# Swapping residues in a nanobody against a glycosyl transferase family 1 domain

The target is a glycosyl transferase family 1 domain-containing protein from the Microgenomates group, and the sequence here may be just one domain of it. The site spans helices, a short strand and neighboring loops, offering aromatic rings, acidic side chains and exposed backbone.

Target sequence: MAQHSKIIIGTQAKAIFIGRLDEDTGIAAYRRLAKLRHIKLVEYTNTPDAAKFLPLFDYAFVSRYLTILEALKAGIAVFAHYNNPIKYDYLTLTPFVKYIHIFSDPLTVNLKIDPGEISQGQKWARTQTWSKLAKVYERLWQK

Starting nanobody (VHH, 113 residues): EVQLVESGGGVVQPGGSLRLSCVASRITFSLPLMAWYRQTPGNQRDWLATITSGGRTLYADSVKGRFTVSRDNAKNTVYLQMNSLRPEDTALYYCRDKTNNYWGQGTLVTVSS

Structure prediction before any mutation:
């Protein structure tokens, strides 16, 4: 089921979440972070084209490889939650780990954005072709 | 809140070596994903190296083979060993906690005769 929330226009910072509403996606941590920092969180679930809305937001609270790549291409700050060693390893083994912010505790993470880092991540993400993506997944497709 | 203090910067001749240290304090969590950056005046901070809590490393092409990042988790310290230094390595060097997104104050490295 697609869900689209109205975007709030004003001085309040806005974050986008794209994913399922279950504990594996980190949604509870993202909601807590947004609440603690007075950020308007817009959640897109089961919404195949949700990535087109990324440029309208100040932050992306997203955890999946392809969604992170789209957020980097859109030039917005990515904050990706982990709550266990498996998710930590997943995020830290990605080629884009240097361009994203990973966090465990919503209370302590610093949301300050470095515009230069955002620009560098966007430039890098735009060079990511389907051929390069296939090589990243080759371990999953090994015979 | 995390506080990061870099040290070990100084003046060194071309071809020389220098080891930087970054000590983390006020830690409420394990010392997780750490990185080194550098900055010259008028430019954005350039990423150099990343090290995971388990010791896995990644390097920028400009420093591969010359710079080595390491860590001592017992001392909450991350190191940057810089070898074969060149005048273009002259910069303010920062360490960063990538998990909590905190920066150190920087330590100046000058490579000149």
């Amino acid at each position: 089921m697609a869900q689209h929330s109205k975007i709030i226009i004003g001085t309040q910072a806005k974050a986008i979440f794209i994913g399922r509403l279950d504990e594996d996606t980190g949604i509870a941590a993202y909601r807590r972070l947004a609440k603690l920092r007075h950020i308007k969180l817009v959640e897109y679930t089961n919404t195949p084209d949700a990535a087109k809305f990324l440029p309208l937001f100040d932050y992306a609270f997203v955890s999946r490889y392809l969604t992170i790549l789209e957020a980097l291409k859109a030039g917005i700050a990515v904050f990706a939650h982990y709550n266990n060693p498996i998710k930590y390893d997943y995020l830290t083994l990605t080629p884009f780990v240097k361009y994203i912010h990973i966090f465990s505790d919503p209370l302590t993470v610093n949301l300050k954005i470095d515009p230069g880092e955002i620009s560098q991540g966007q430039k890098w993400a735009r060079t990511q072709t389907w051929s390069k993506l296939a090589k990243v997944y080759e371990r999953l497709w090994q015979k | 809140e995390v506080q990061l203090v870099e040290s070990g910067g100084g003046v060194v001749q071309p071809g020389g070596s220098l080891r930087l240290s970054c000590v983390a304090s006020r830690i409420t969590f394990s010392l997780p994903l750490m990185a080194w950056y550098r900055q010259t005046p008028g430019n954005q901070r350039d990423w150099l190296a990343t090290i995971t809590s388990g010791g896995r490393t990644l390097y920028a092409d400009s420093v591969k083979g010359r710079f080595t990042v390491s860590r001592d988790n017992a001392k909450n310290t991350v190191y940057l060993q810089m070898n074969s230094l060149r005048p273009e390595d002259t910069a303010l060097y920062y360490c960063r906690d990538k998990t909590n997104n905190y920066w150190g104050q920087g330590t100046l490295v000058t490579v000149s005769s």

All structures and outcomes here are computed, with no experiment behind them. Numbering runs sequentially along each chain, without an antibody scheme. Each variant is built on, and compared with, the best design so far, which I call the baseline.

## 1. K98W

The thing to know about K98W is that it is predicted to weaken the interaction severely. The binder's Lys98, in CDR3, hydrogen bonds to the backbone of the target's own Lys98 and Ile100. With tryptophan there is no reliable model of the complex, plausibly because a bulky ring cannot replace a flexible amine reaching toward carbonyls. Lysine stays.

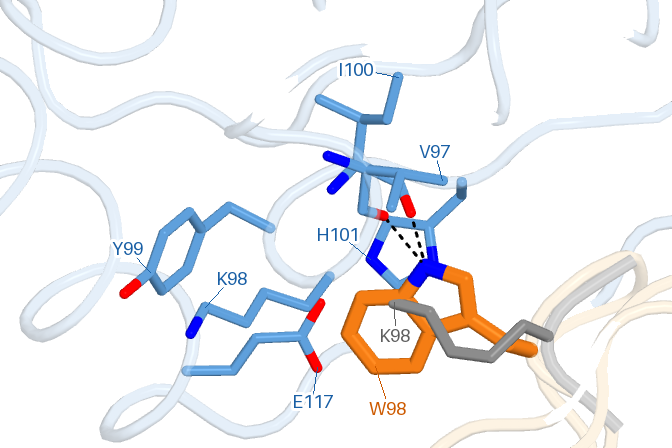
K98W near target Lys98, Ile100 and His101, with the old side chain gray, the new one orange and target residues blue. In every panel, a dashed line is a polar contact in that particular model; the text goes by what most predictions agree on, which may be fewer bonds.

## 2. P32D

Seemingly, the P32D variant's predicted affinity is higher than the baseline's. In CDR1, proline grazes target Tyr82 and Tyr88, while aspartate grazes only Tyr88. Binder Thr99 also stops packing against target Tyr82, so the contacts don't explain the gain. P32D joins the baseline.

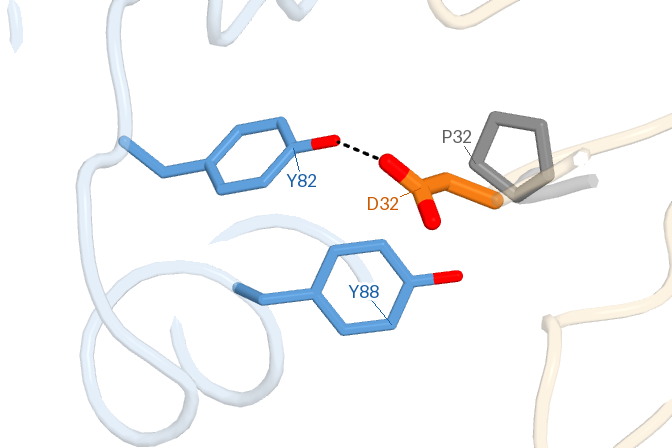
P32D beside target Tyr82 and Tyr88.

## 3. F29H+K98Q+T99W+N100M

Checked in silico, F29H+K98Q+T99W+N100M looks like a major downgrade and is dropped. Binder Phe29 has no lasting contact and Thr99 only faint ones. However, binder Lys98 bonds to the backbone of target Val97, Lys98 and Ile100, and binder Asn100 bonds to target Thr108 and Asn110. The variant cannot be placed with confidence. Losing the lysine is a reasonable suspect given K98W, but the other swaps may contribute.

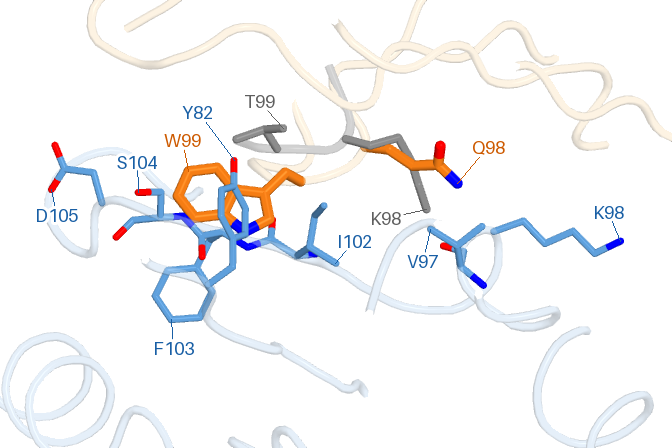
K98Q and T99W laid onto the earlier design's pose, near target Tyr82, Val97, Lys98 and Phe103.

## 4. T52P

The T52P variant's affinity is estimated to be lower than the baseline's. Binder Thr52, in CDR2, rests against target Tyr88 and Thr92, and proline keeps only Tyr88. Hydrogen bonds from binder Arg56 to target Thr92 and from binder Lys98 to the target's Val97 backbone also go. Those losses probably account for the decline, and the baseline is unchanged.

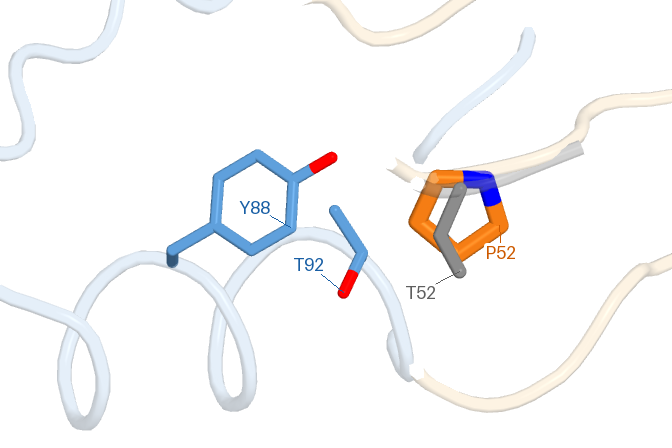
T52P beside target Tyr88 and Thr92.

## 5. K98L

K98L, when placed in the baseline, shifts predicted binding sharply for the worse. Leucine's side chain cannot donate the hydrogen bonds that lysine makes to the target backbone, and no convincing binding mode emerges. Since leucine is much smaller than tryptophan, the missing charged amine looks a better explanation than bulk alone. Lysine is retained.

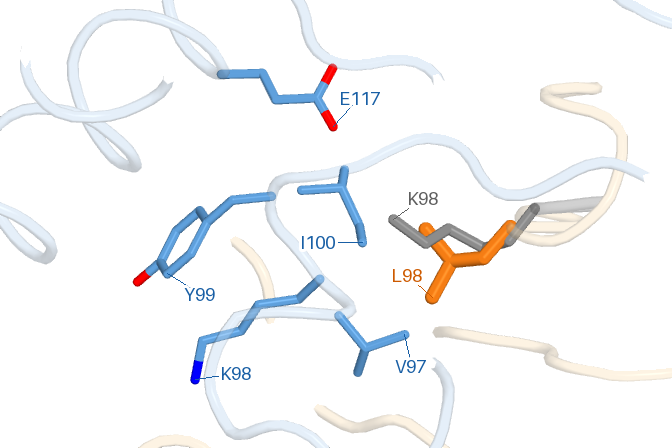
K98L near target Val97, Lys98 and Ile100.

## 6. L33E

Modelled binding after L33E is far worse than the baseline's. Binder Leu33, in CDR1, nestles against target Thr92 and Ile102, whereas the glutamate variant has no dependable placement. Burying a carboxylate against this largely nonpolar patch would likely cost it water with little in return, so leucine stays.

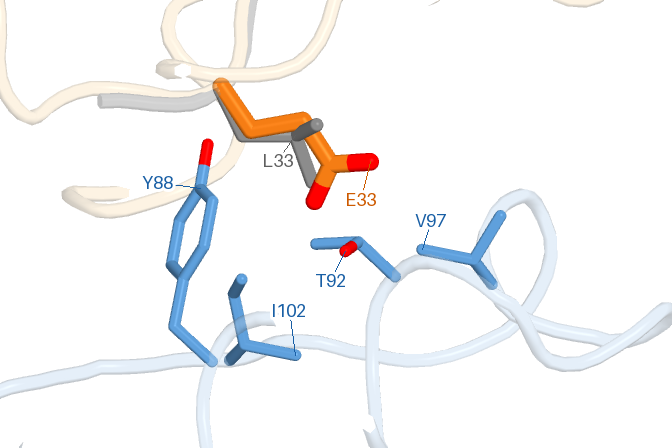
L33E laid onto the earlier design's pose, near target Tyr88, Thr92, Val97 and Ile102.

## 7. F29S+D32Q+T52P+G54N

The thing to know about F29S+D32Q+T52P+G54N is that it strengthens the predicted interaction. Binder Ser29 now brushes target Tyr82 and Ser104, binder Gln32 makes a backbone hydrogen bond to target Tyr88, and binder Asn54 bonds to target Asp89, where glycine had no steady partner. The unchanged binder Leu31 gains packing against target Tyr82 and Pro85, plus a backbone hydrogen bond to that tyrosine.

Binder Pro52 again keeps target Tyr88 but not Thr92, and binder Arg56 loses its bond to that threonine. T52P alone was unfavorable, so its companions either outweigh it or change its effect. All four swaps carry forward, with no single one credited.

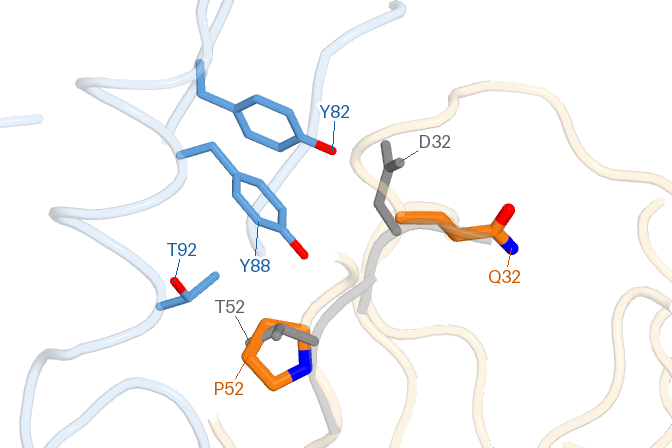
T52P and D32Q with target Tyr82, Tyr88 and Thr92.

## 8. P52V

The P52V variant's computed affinity appears far lower than the baseline's. Valine keeps target Tyr88 and adds Thr92, binder Arg56 bonds to that threonine, and binder Gln32 packs against the tyrosine. But binder Leu31 loses its hold on target Tyr82 and Pro85. My inference is that the Leu31 contacts are worth more than those gained, and that proline supports them in this background. Proline stays.

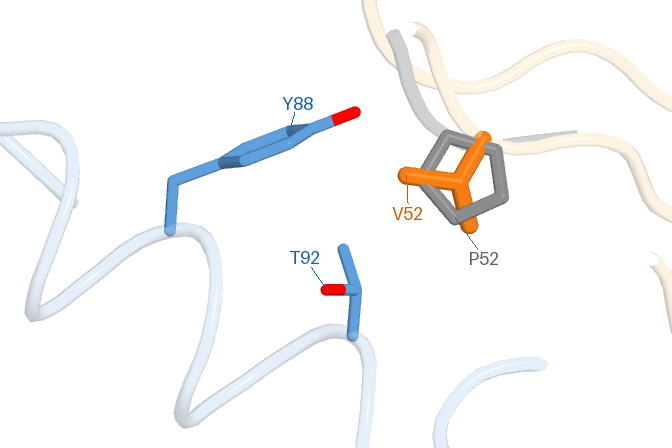
P52V beside target Tyr88 and Thr92.

## 9. N101D

Checked in silico, N101D looks like a steep downgrade and is not kept. Binder Asn101, in CDR3, packs against target His101 and Asn110. Its backbone bonds to target Asn110, and its side chain to the backbone of target Asn110 and Lys112. Aspartate yields no trustworthy complex despite its similar shape, which suggests that the amide's donor group matters, that negative charge is unwelcome, or both.

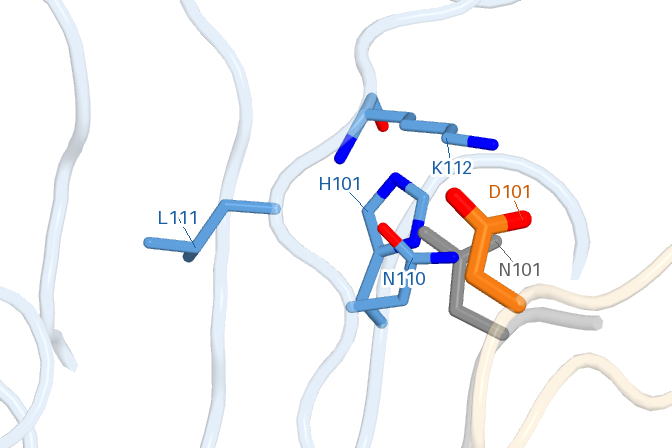
N101D among target His101, Asn110, Leu111 and Lys112.

## 10. L31I+Q32D+N54D+T99S

The L31I+Q32D+N54D+T99S variant's affinity is estimated to be far below that of the baseline, which stands. Beforehand, binder Leu31 and Thr99 engage target Tyr82, while binder Gln32 and Asn54 bond to target Tyr88 and Asp89, respectively. Afterward, the binder's position is too uncertain to read contacts. Isoleucine's branching may spoil the packing, or binder Asp54 may repel target Asp89, but the effects cannot be separated.

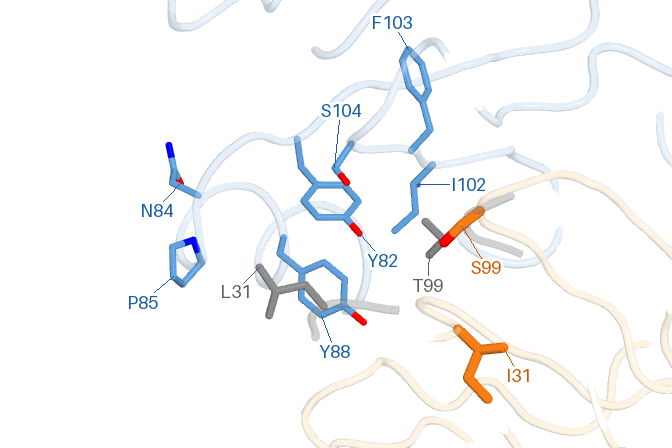
T99S and L31I near target Tyr82, Asn84, Pro85 and Tyr88.

## 11. L31V+R56G+L58P+N100Y

L31V+R56G+L58P+N100Y, placed in the baseline, shifts modelled binding very unfavorably and is discarded. Binder Arg56 and Leu58 only skim the target, while binder Leu31 and Asn100 hold firmer contacts around target Tyr82 and Thr108, respectively. No clear docking arrangement survives. Valine shortens a packing side chain, and glycine and proline could disturb CDR2's shape, though neither explanation is tested alone.

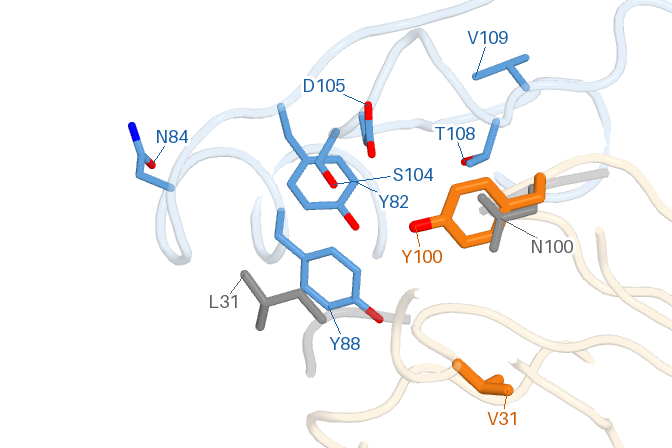
N100Y and L31V with target Tyr82, Tyr88, Thr108 and Val109.

## 12. N101W

Predicted binding after N101W is much worse than the baseline's. The binder gives up the amide that bonds to the backbone of target Asn110 and Lys112, and it finds no credible fit. A large indole probably cannot reproduce that close polar pairing. Asparagine stays.

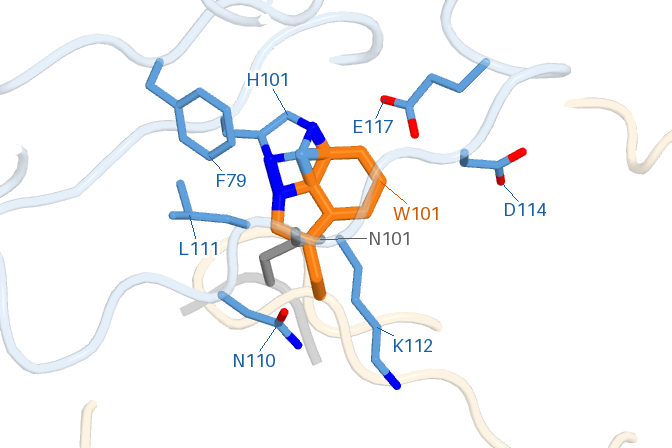
N101W near target Phe79, His101, Asn110 and Lys112.

## 13. N100S

The thing to know about N100S is that it leaves the predicted interaction about where it was. Serine keeps this CDR3 position's backbone-to-backbone hydrogen bond with target Asn110 but loses the side-chain bond to target Thr108. The bond from binder Thr99 to target Tyr82 also disappears. Both look dispensable here, but with no gain the baseline keeps asparagine.

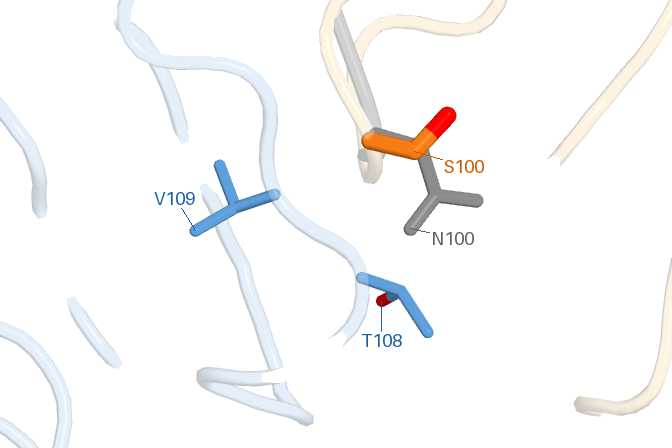
N100S beside target Thr108 and Val109.

## 14. N101T

Seemingly, the N101T variant's modelled affinity is far lower than the baseline's, so it is set aside. No well-defined complex replaces asparagine's network with target His101, Asn110 and Lys112. Threonine is polar, but its short, branched side chain presumably puts the donor in a different place.

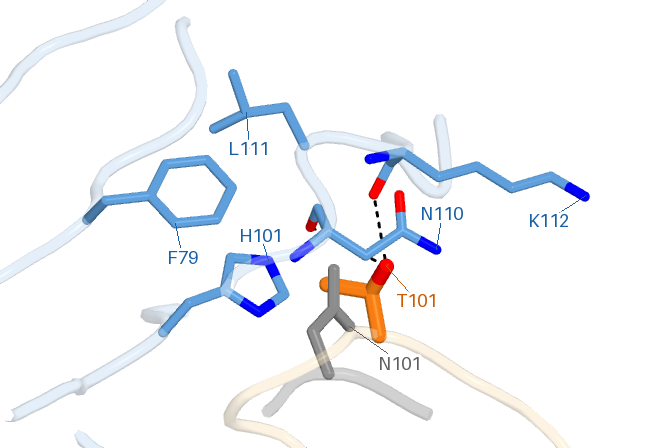
N101T near target His101, Asn110 and Lys112.

## 15. N101S

Checked in silico, N101S looks like a large downgrade, and asparagine remains. Serine is small, neutral and unbranched, yet the binder's placement is again unresolved. Taken with aspartate, tryptophan and threonine, this suggests that the backbone of target Asn110 and Lys112 calls for an amide's particular reach and bonding pattern.

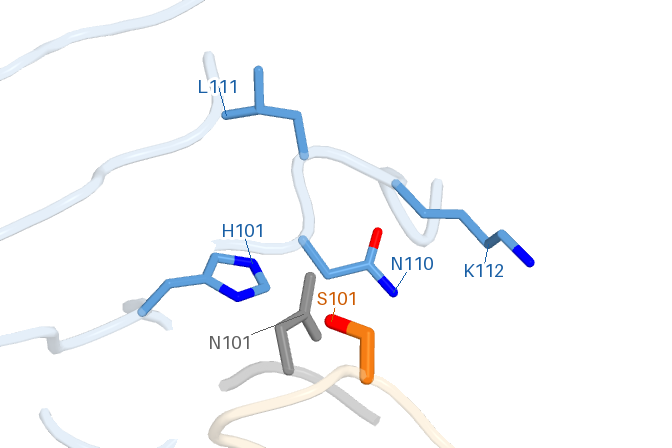
N101S among target His101, Asn110, Leu111 and Lys112.

## 16. T99S

The T99S variant's affinity is estimated to be higher than the baseline's, and the swap carries forward. Serine preserves this CDR3 position's hydrogen bond to target Tyr82, while binder Leu31 gains packing against target Asn84. Removing the methyl group may let the neighboring loops settle closer. The same swap was part of variant 10, which shows how a group can hide a useful change.

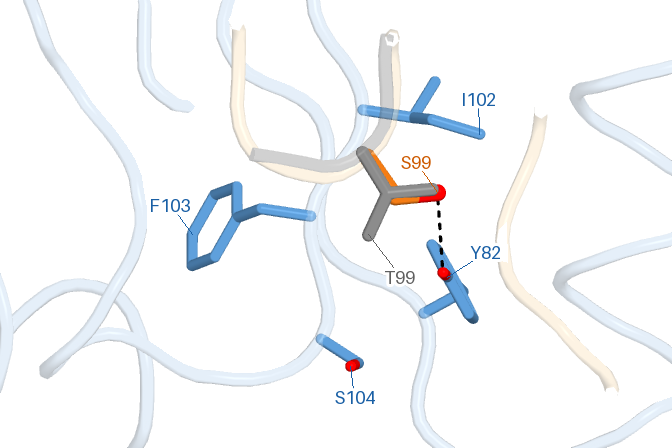
T99S near target Tyr82, Ile102, Phe103 and Ser104.

## 17. Y102H

Y102H, when placed in the baseline, shifts expected binding strongly downward. Binder Tyr102, in CDR3, bonds to the backbone of target Thr108 and lies against target Asn110, while histidine only grazes them. The shorter ring probably cannot reach as the phenol does. New packing of binder Pro52 on target Thr92, and of binder Lys98 on target Lys98, does not compensate. Tyrosine stays.

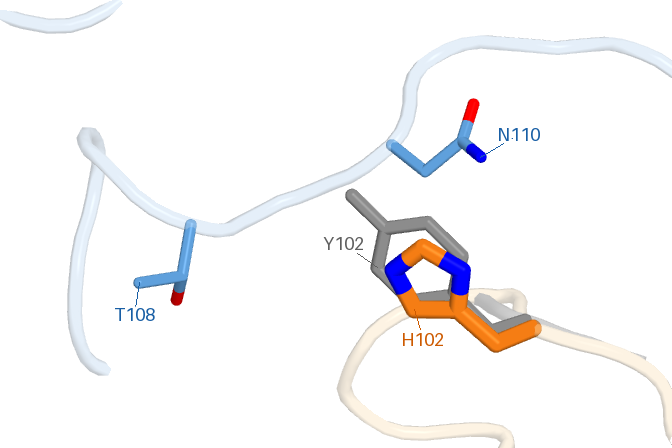
Y102H beside target Thr108 and Asn110.

## 18. L31S+T50V+P52M+N54Y

Computed binding after L31S+T50V+P52M+N54Y is far worse than the baseline's, and none of it is kept. Binder Leu31 had covered target Tyr82, Asn84, Pro85 and Tyr88, with binder Pro52 also on target Tyr88. Binder Thr50 and Asn54 had only glancing contacts. The variant gives no reliable structure of the complex. Losing leucine's packing or proline's rigidity could be responsible, but neither is isolated.

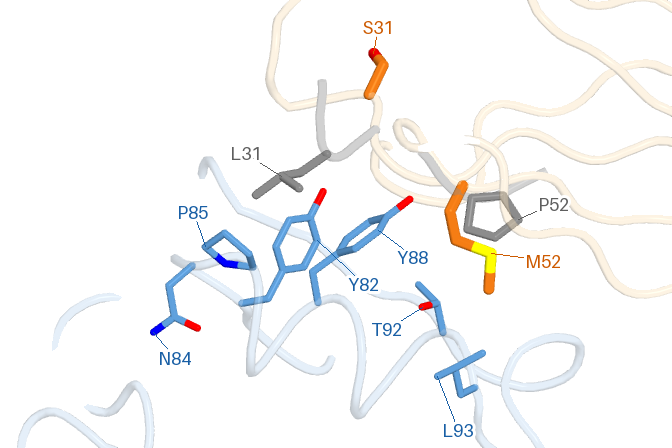
L31S and P52M laid onto the earlier design's pose, near target Tyr82, Pro85, Tyr88 and Thr92.

## What this target wants from a binder

The best design is variant 16, which carries F29S+P32Q+T52P+G54N+T99S relative to the start. It is predicted to bind far better than the starting nanobody, with moderate confidence in the modelled interface.

Final sequence: EVQLVESGGGVVQPGGSLRLSCVASRITSSLQLMAWYRQTPGNQRDWLATIPSNGRTLYADSVKGRFTVSRDNAKNTVYLQMNSLRPEDTALYYCRDKSNNYWGQGTLVTVSS

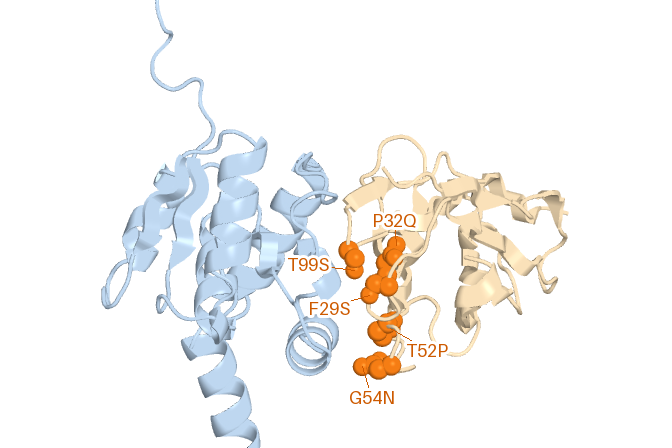
The whole final complex, with the target pale blue, the binder pale orange and side chains that differ from the start as orange spheres.

The predictions favor a CDR3 that hydrogen bonds to exposed target backbone. That means binder Lys98 for target Val97 and Ile100, binder Asn101 for target Asn110 and Lys112, and binder Tyr102 for target Thr108. Binder position 99 does better with serine than threonine beside target Tyr82, and position 100 accepts asparagine or serine.

They also favor nonpolar packing from binder Leu31 around target Tyr82 and Pro85, and from binder Leu33 on target Thr92 and Ile102. Binder Pro52 suits target Tyr88 in the company of the swaps it arrived with. The framework adds salt bridges from binder Arg45 and Arg96 to target Asp114 and Glu117, and packing from binder Gln44 and Trp47, though no variant tests these.

In the binder, the predictions argue against hydrophobic replacements for Lys98, an acid at position 33, histidine at 102 and even close substitutes for Asn101. They also disfavor extra CDR2 contacts that come at the expense of Leu31's packing.